# A nanobody against a Fusobacterium DNA repair methyltransferase

A binder at this site must pair charged and polar groups while also covering exposed hydrocarbon. The target, methylated-DNA--[protein]-cysteine S-methyltransferase from Fusobacterium, presents glutamates, basic residues and a glutamine beside leucine, isoleucine and phenylalanine side chains.

Target sequence: MLKNKYYKSPIGVINILYSEEGIFKITLVENVPIDYYFEERKNDLGDKVISELKEYFNGQRKDFDLPLIIQGTDFQRAVWEELRKINYGEIKTYSDIAKNIGKPNVCRAVGNANNKNPFMIVIPCHRVVGKNKNSGGYAFGVDIRDKLLELEKLNK

Starting nanobody: QVQLVESGGGLVQAGGSLRLSCAASGFTSSNIRMHWYRQAPGKEREWVAAISTGDGTTHYADSVKGRFTISRDNAKNTVYLQMNSLKPEDTAVYYCNVLEFSDYGDISEYWGQGTQVTVSA

A model of the two together, with the target as the first chain:
Amino acid sequence: MLKNKYYKSPIGVINILYSEEGIFKITLVENVPIDYYFEERKNDLGDKVISELKEYFNGQRKDFDLPLIIQGTDFQRAVWEELRKINYGEIKTYSDIAKNIGKPNVCRAVGNANNKNPFMIVIPCHRVVGKNKNSGGYAFGVDIRDKLLELEKLNK
Amino acid sequence: QVQLVESGGGLVQAGGSLRLSCAASGFTSSNIRMHWYRQAPGKEREWVAAISTGDGTTHYADSVKGRFTISRDNAKNTVYLQMNSLKPEDTAVYYCNVLEFSDYGDISEYWGQGTQVTVSA
């Protein structure tokens, strides 16, 4: 059964969508739903995610130990798995990712897959940039990418 | 309109077998993930098994590993649960559940009405 949990983070409200099977989505939302505050909830996988995200924002966690359910096309999954190899505090380009998946001529498609990342922070799409450090989009906004990169730079 | 139709429930003696079916239709995306859940009287609904439409990878709750097998007919969008070596504690309403993944990353959850499985001692 799908469940939601919410974490008011330094970058905004993070929604965690999960079940007993694993985690399906980690993304930004505008608000915590009002009904959320009045519901009784068990300590479960959603709280593990929140705990690890809190440690990340405190500069203490550099890697995540979370059961992700990664649903996507073969190409999307290949891109997202390659993103997971990017170390904390490091940056790669879309061209680097395209080369590493054996398809060096598909940088635009890599960018599209990067922007559709269902697992913000945990799959580190914020660590991928355009040829100019300040060019290219980010799924959750350039200001948020910059905050995440600065956090990682300070705690590297 | 999304429809999930379960069938194959019934009464069986312990040690017996049943095969459940769920016919799924009405999705706007081909990117779906199919599940079985169950709910015993007085208990919370629990996850039993999952199968991905992509690579056909299967996953099971510990309580059913080695006894239950989830499978799928891609042409019919039908999921099956083969239940072997049934125990009285497997008595529950069994629910088909589907997650539909949109091209925009939205996830929709759908439930069937359930089918009763009763395992007598």

Numbering runs sequentially along each chain, without an antibody scheme. Every structure and binding outcome here is predicted, and none is measured. Each mutant is built from and compared with the reference, the best design up to that point. All mutations are in the nanobody.

## 1. F101I/E109M

In CDR3, Phe101 rests against target Phe24 and Gln71, while Glu109 touches target Leu2 and hydrogen-bonds to its backbone. The mutant is predicted to be severely damaging and yields no reliable complex. Losing either the aromatic ring or the hydrogen-bonding carboxylate could be responsible.

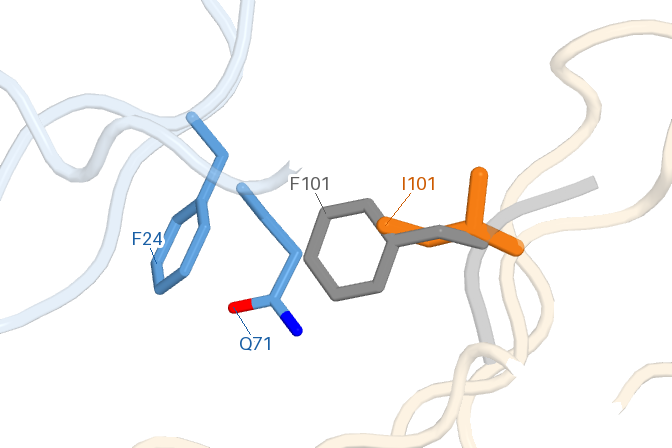
F101I overlaid on the earlier pose near target Phe24 and Gln71, with the old side chain gray, the new one orange and target residues blue. Dashes in these pictures mark polar contacts in a single prediction; the description keeps to bonds found in a majority of the models.

## 2. I32L/G54S

Ile32 in CDR1 only grazes target Gln71, and Gly54 in CDR2 has no steady partner. This pair is predicted to be advantageous and becomes the reference. The Leu32 backbone hydrogen-bonds to Gln71, Ser54 brushes target Gln71, Gly72 and Arg77, and nanobody His59 gains a hydrogen bond to target Glu21. The loops may sit more favorably, though neither mutation can be credited alone.

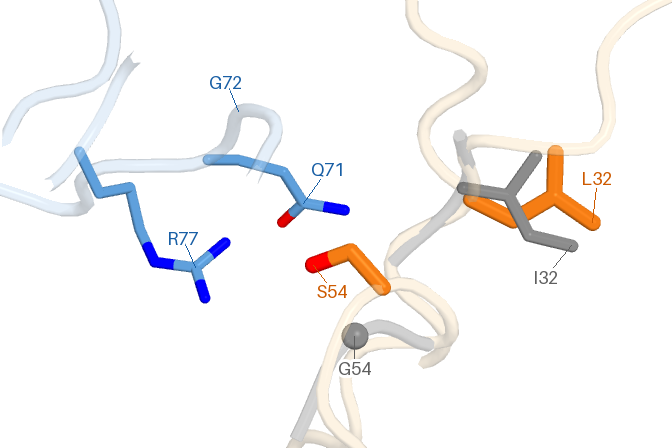
G54S and I32L with target Gln71, Gly72 and Arg77.

## 3. H59Y/F101L

His59 in CDR2 hydrogen-bonds to target Glu21, and Phe101 meets target Phe24 and Gln71. Heavy damage is predicted. Leu101 keeps the ring's partners, but Tyr59 makes no lasting contact, and nanobody Leu32 and Arg33 lose their hydrogen bonds to Gln71. New contacts, including nanobody Tyr37 with target Glu20, apparently cannot offset the disrupted polar pairing.

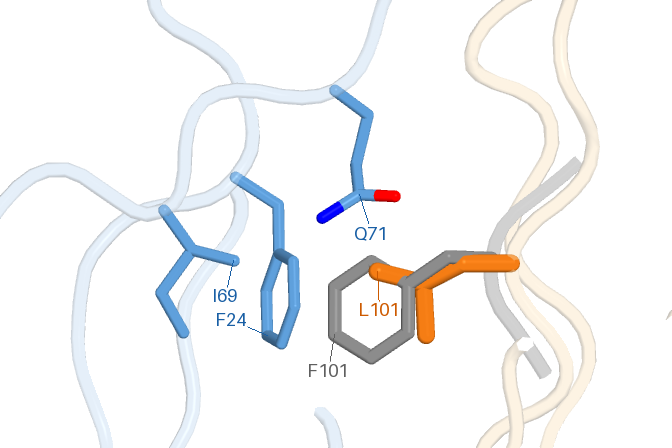
F101L with target Phe24, Ile69 and Gln71, the old binder overlaid on the new pose.

## 4. R33Y/F101H

Arg33 in CDR1 forms a salt bridge with target Glu21, hydrogen-bonds to target Gln71 and lies along target Phe24 and Ile69. Phe101 shares Phe24 and Gln71. The combination is predicted to be highly damaging, leaving the binding pose uncertain. Tyrosine cannot supply arginine's charge, and histidine is more polar than phenylalanine, so either may contribute.

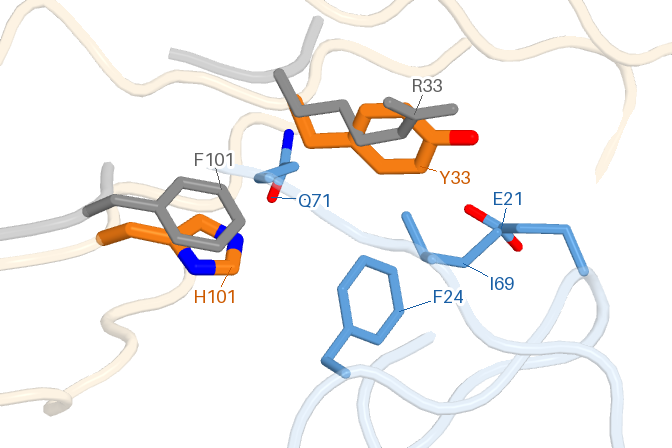
R33Y and F101H with target Glu21, Phe24, Ile69 and Gln71.

## 5. I107V/E109I

Ile107 in CDR3 contacts target Leu17, and Glu109 engages the backbone of target Leu2. Prediction marks this mutant as very damaging, with no dependable placement on the target. Valine has less reach, and an isoleucine side chain cannot hydrogen-bond, so both contacts may suffer.

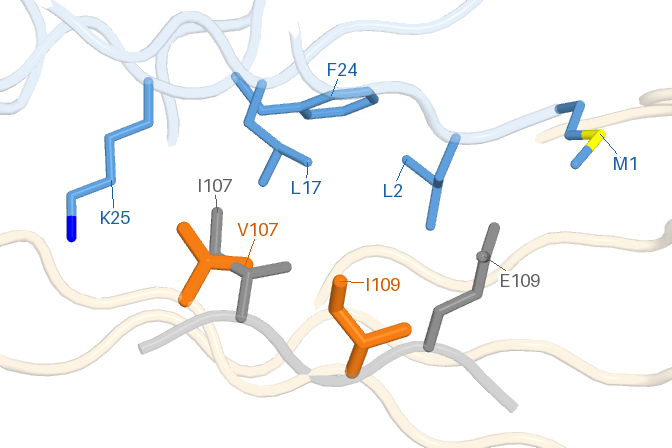
I107V and E109I with target Met1, Leu2, Leu17, Phe24 and Lys25.

## 6. R33L/L99V

Arg33 links target Glu21 and Gln71, while Leu99 in CDR3 nestles against target Leu2 and Phe24. The result is predicted to be severely damaging. Val99 retains its partners, but Leu33 touches only Phe24. Nanobody Asn31, Leu32 and His59 lose hydrogen bonds, although Ser54 gains one to Gln71. The missing arginine is a plausible cause, but it is not tested alone here.

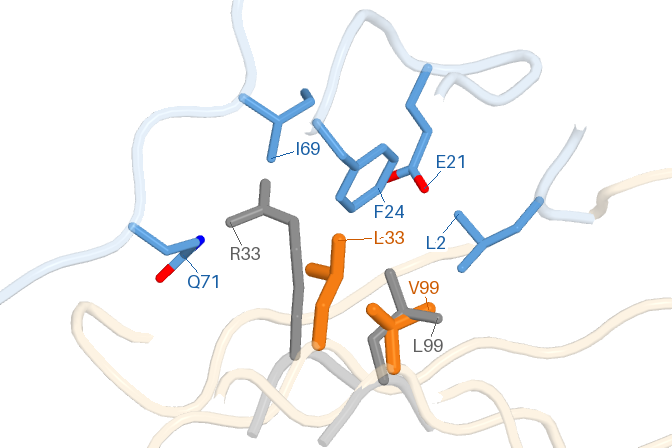
R33L and L99V with target Leu2, Glu21, Phe24, Ile69 and Gln71.

## 7. Y104G

Tyr104 in CDR3 has no persistent contact with the target. Its replacement is predicted to be tolerated, with essentially no change, and the reference stands. Gly104 also makes no steady contact, suggesting that the ring contributes little.

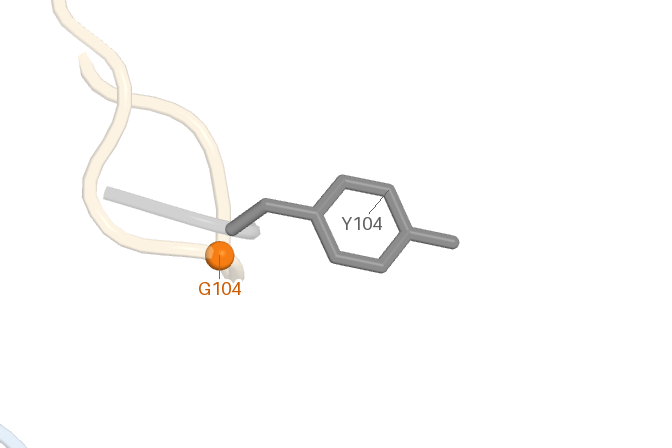
Y104G, with no target residue close enough to be drawn.

## 8. H35R

His35 in CDR1 hydrogen-bonds to target Glu21. Arginine is predicted to be tolerated but no better, and is not carried forward. It forms a salt bridge with Glu21, while nanobody His59 loses its bond to that residue. The links from nanobody Arg33 to target Gln71 and nanobody Glu44 to target Lys42 also disappear. Gains and losses seem to cancel.

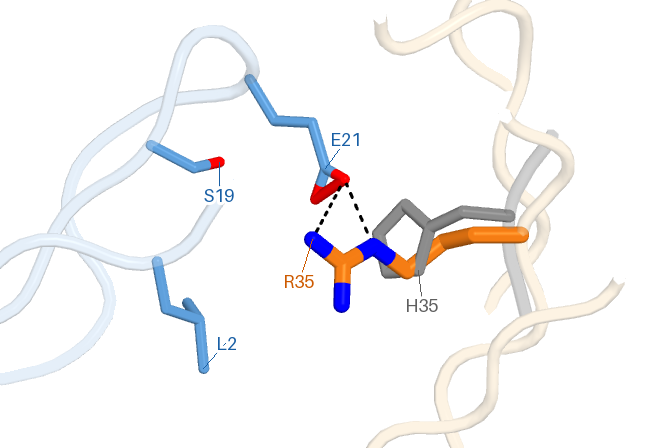
H35R with target Leu2, Ser19 and Glu21.

## 9. F101A/G105E

Phe101 covers target Phe24 and Gln71, and the backbone of Gly105 in CDR3 hydrogen-bonds to target Lys25. Together these mutations are predicted to be highly damaging, and no trustworthy complex emerges. Alanine removes most of the packing surface, while glutamate may restrict a backbone that glycine leaves flexible.

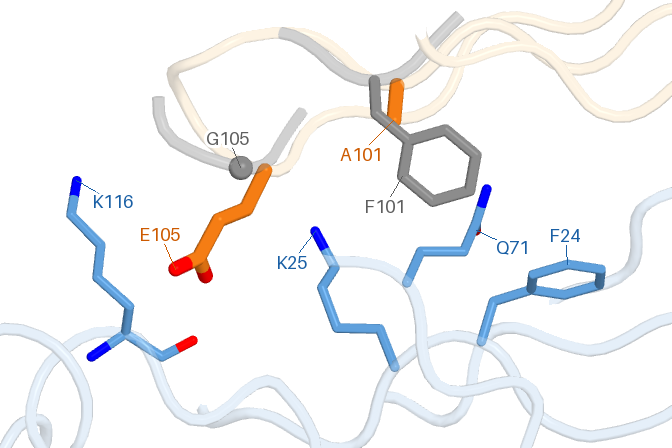
G105E and F101A with target Phe24, Lys25, Gln71 and Lys116.

## 10. R33V/I107G

Arg33 pairs with target Glu21 and Gln71, and Ile107 leans on target Leu17. The prediction is for severe damage, without a well-defined binding mode. Removing both a charge pair and a hydrophobic contact probably leaves too little to hold the loops in place.

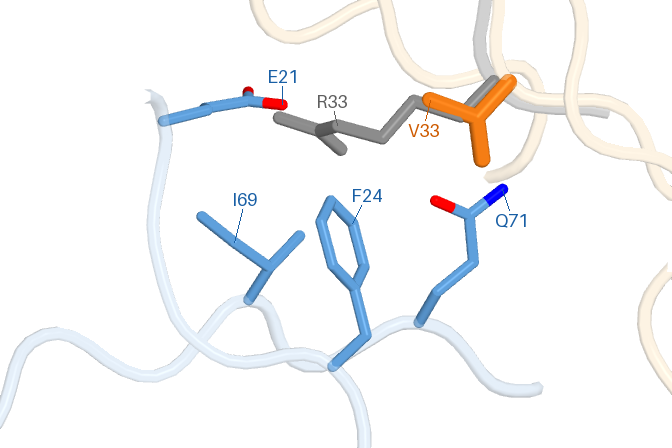
R33V overlaid on the earlier pose with target Glu21, Phe24, Ile69 and Gln71.

## 11. L32Y/H35Q

Leu32 bonds to target Gln71 through its backbone, and His35 bonds to target Glu21. This mutant is predicted to be very damaging and cannot be placed reliably. The contacts do not explain why, since both hydrogen bonds remain chemically possible.

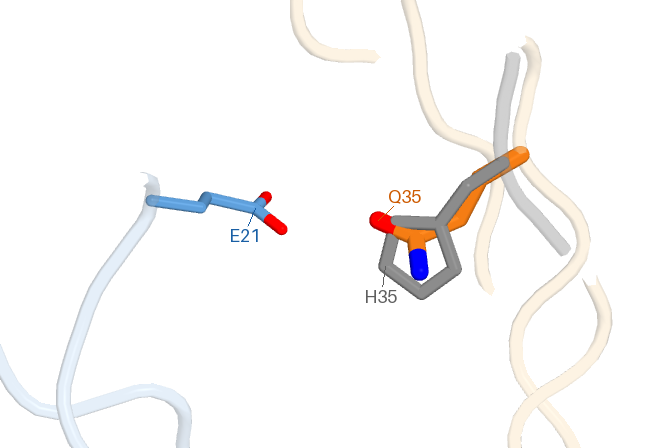
H35Q with target Glu21.

## 12. G105V/E109L

Gly105 hydrogen-bonds to target Lys25, and Glu109 to the backbone of target Leu2. The substitutions are predicted to be strongly damaging. Val105 preserves the backbone bond, but Leu109 has no steady partner. Nanobody Leu99 leaves target Leu2 and Ile107 leaves target Leu17, suggesting that one or both mutations unseat CDR3.

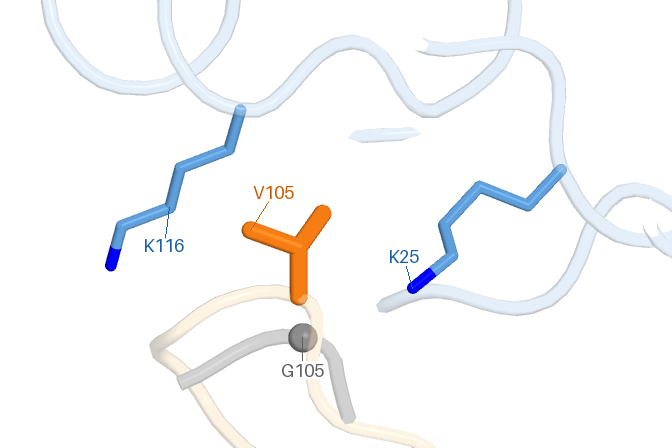
G105V with target Lys25 and Lys116.

## 13. F101E/E109D

Phe101 sits against target Phe24 and Gln71, while Glu109 reaches target Leu2. Prediction finds the pair severely damaging, with no convincing pose. Glutamate brings charge to a partly nonpolar patch, and aspartate may be too short for the backbone bond. Their effects cannot be separated.

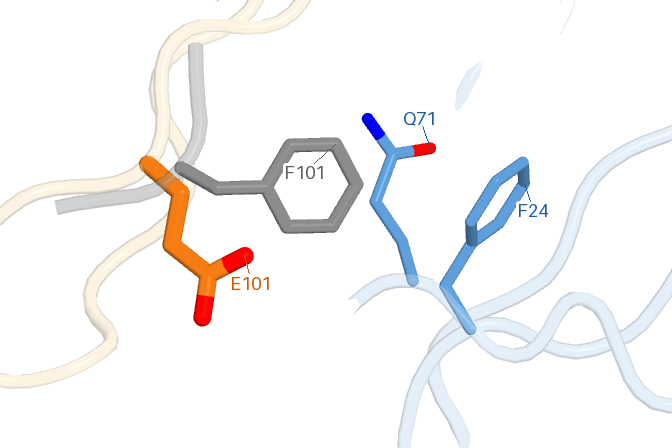
F101E overlaid on the earlier pose with target Phe24 and Gln71.

## 14. M34V

Met34 in CDR1 makes no steady contact with the target. Valine is predicted to be advantageous, and the mutant becomes the reference. Val34 has no target partner either, but neighboring Arg33 now lies against target Gln71. The benefit is probably indirect, perhaps through internal packing that positions the loop.

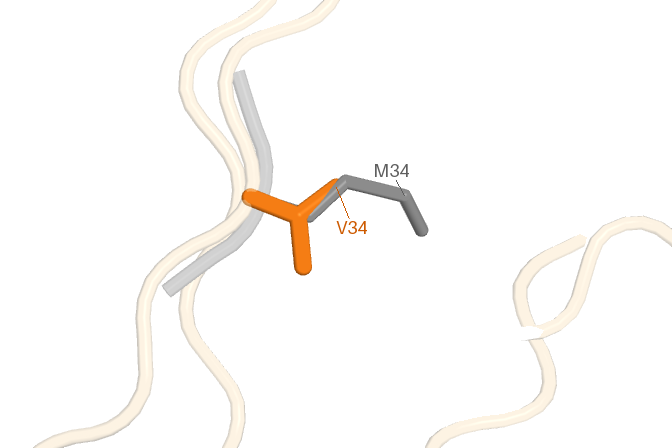
M34V, with no target residue close enough to be drawn.

## 15. R33W

Arg33 now combines its salt bridge to target Glu21 with packing against target Ile69 and Gln71, and still hydrogen-bonds to the latter. Tryptophan is predicted to be highly damaging. It touches Glu21, Ile69 and target Phe24, but the salt bridge and Gln71 bond are gone. Nanobody Leu32 and Ser52 also release Gln71, and Asp55 withdraws from target Arg77. This single mutation suggests that bulk cannot replace arginine's charge and hydrogen bonding.

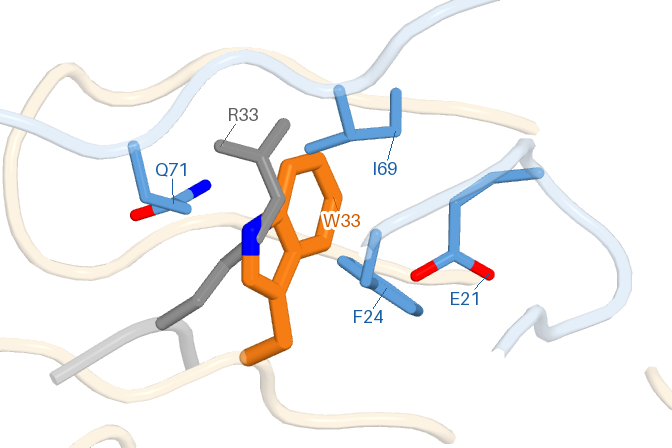
R33W with target Glu21, Phe24, Ile69 and Gln71.

## What the target asks of a binder

The best design carries I32L/M34V/G54S. It is predicted to bind far better than the starting nanobody, with a confidently modelled interface.

Final nanobody: QVQLVESGGGLVQAGGSLRLSCAASGFTSSNLRVHWYRQAPGKEREWVAAISTSDGTTHYADSVKGRFTISRDNAKNTVYLQMNSLKPEDTAVYYCNVLEFSDYGDISEYWGQGTQVTVSA

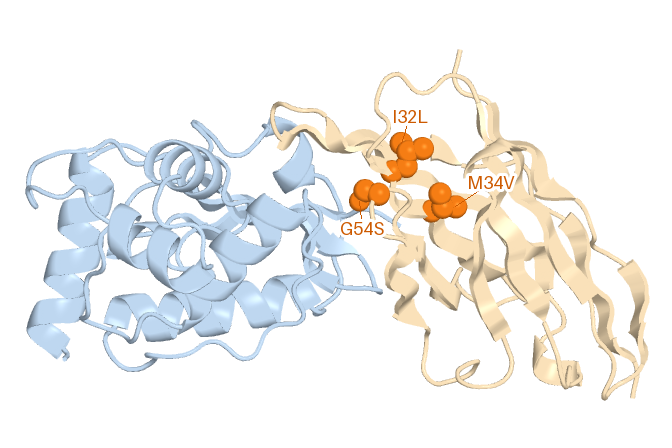
The final complex, with the target pale blue, the binder pale orange and side chains that differ from the start as orange spheres.

The predictions favor a polar network around target Glu21 and Gln71, joined by nanobody Arg33. Glu21 also takes hydrogen bonds from nanobody His35 and His59, with arginine tolerated at position 35. Gln71 pairs with nanobody Asn31, Ser52 and the Leu32 backbone. Acidic nanobody residues Glu44 and Asp55 meet target Lys42 and Arg77, respectively.

In CDR3, the favored design has hydrophobic Leu99 against target Leu2 and Phe24, Phe101 against target Gln71, and Ile107 against target Leu17. Glu109 bonds to the Leu2 backbone and Gly105 to target Lys25, while framework Tyr37 and Trp111 cover target Met1.

The models argue most directly against replacing Arg33 with an uncharged side chain. They also discourage changing Phe101 or Glu109 and shortening Ile107, although that evidence comes only from double mutants. Position 104 can do without its ring, while valine at 34 and the Leu32/Ser54 pair are favored, probably for how they position the loops.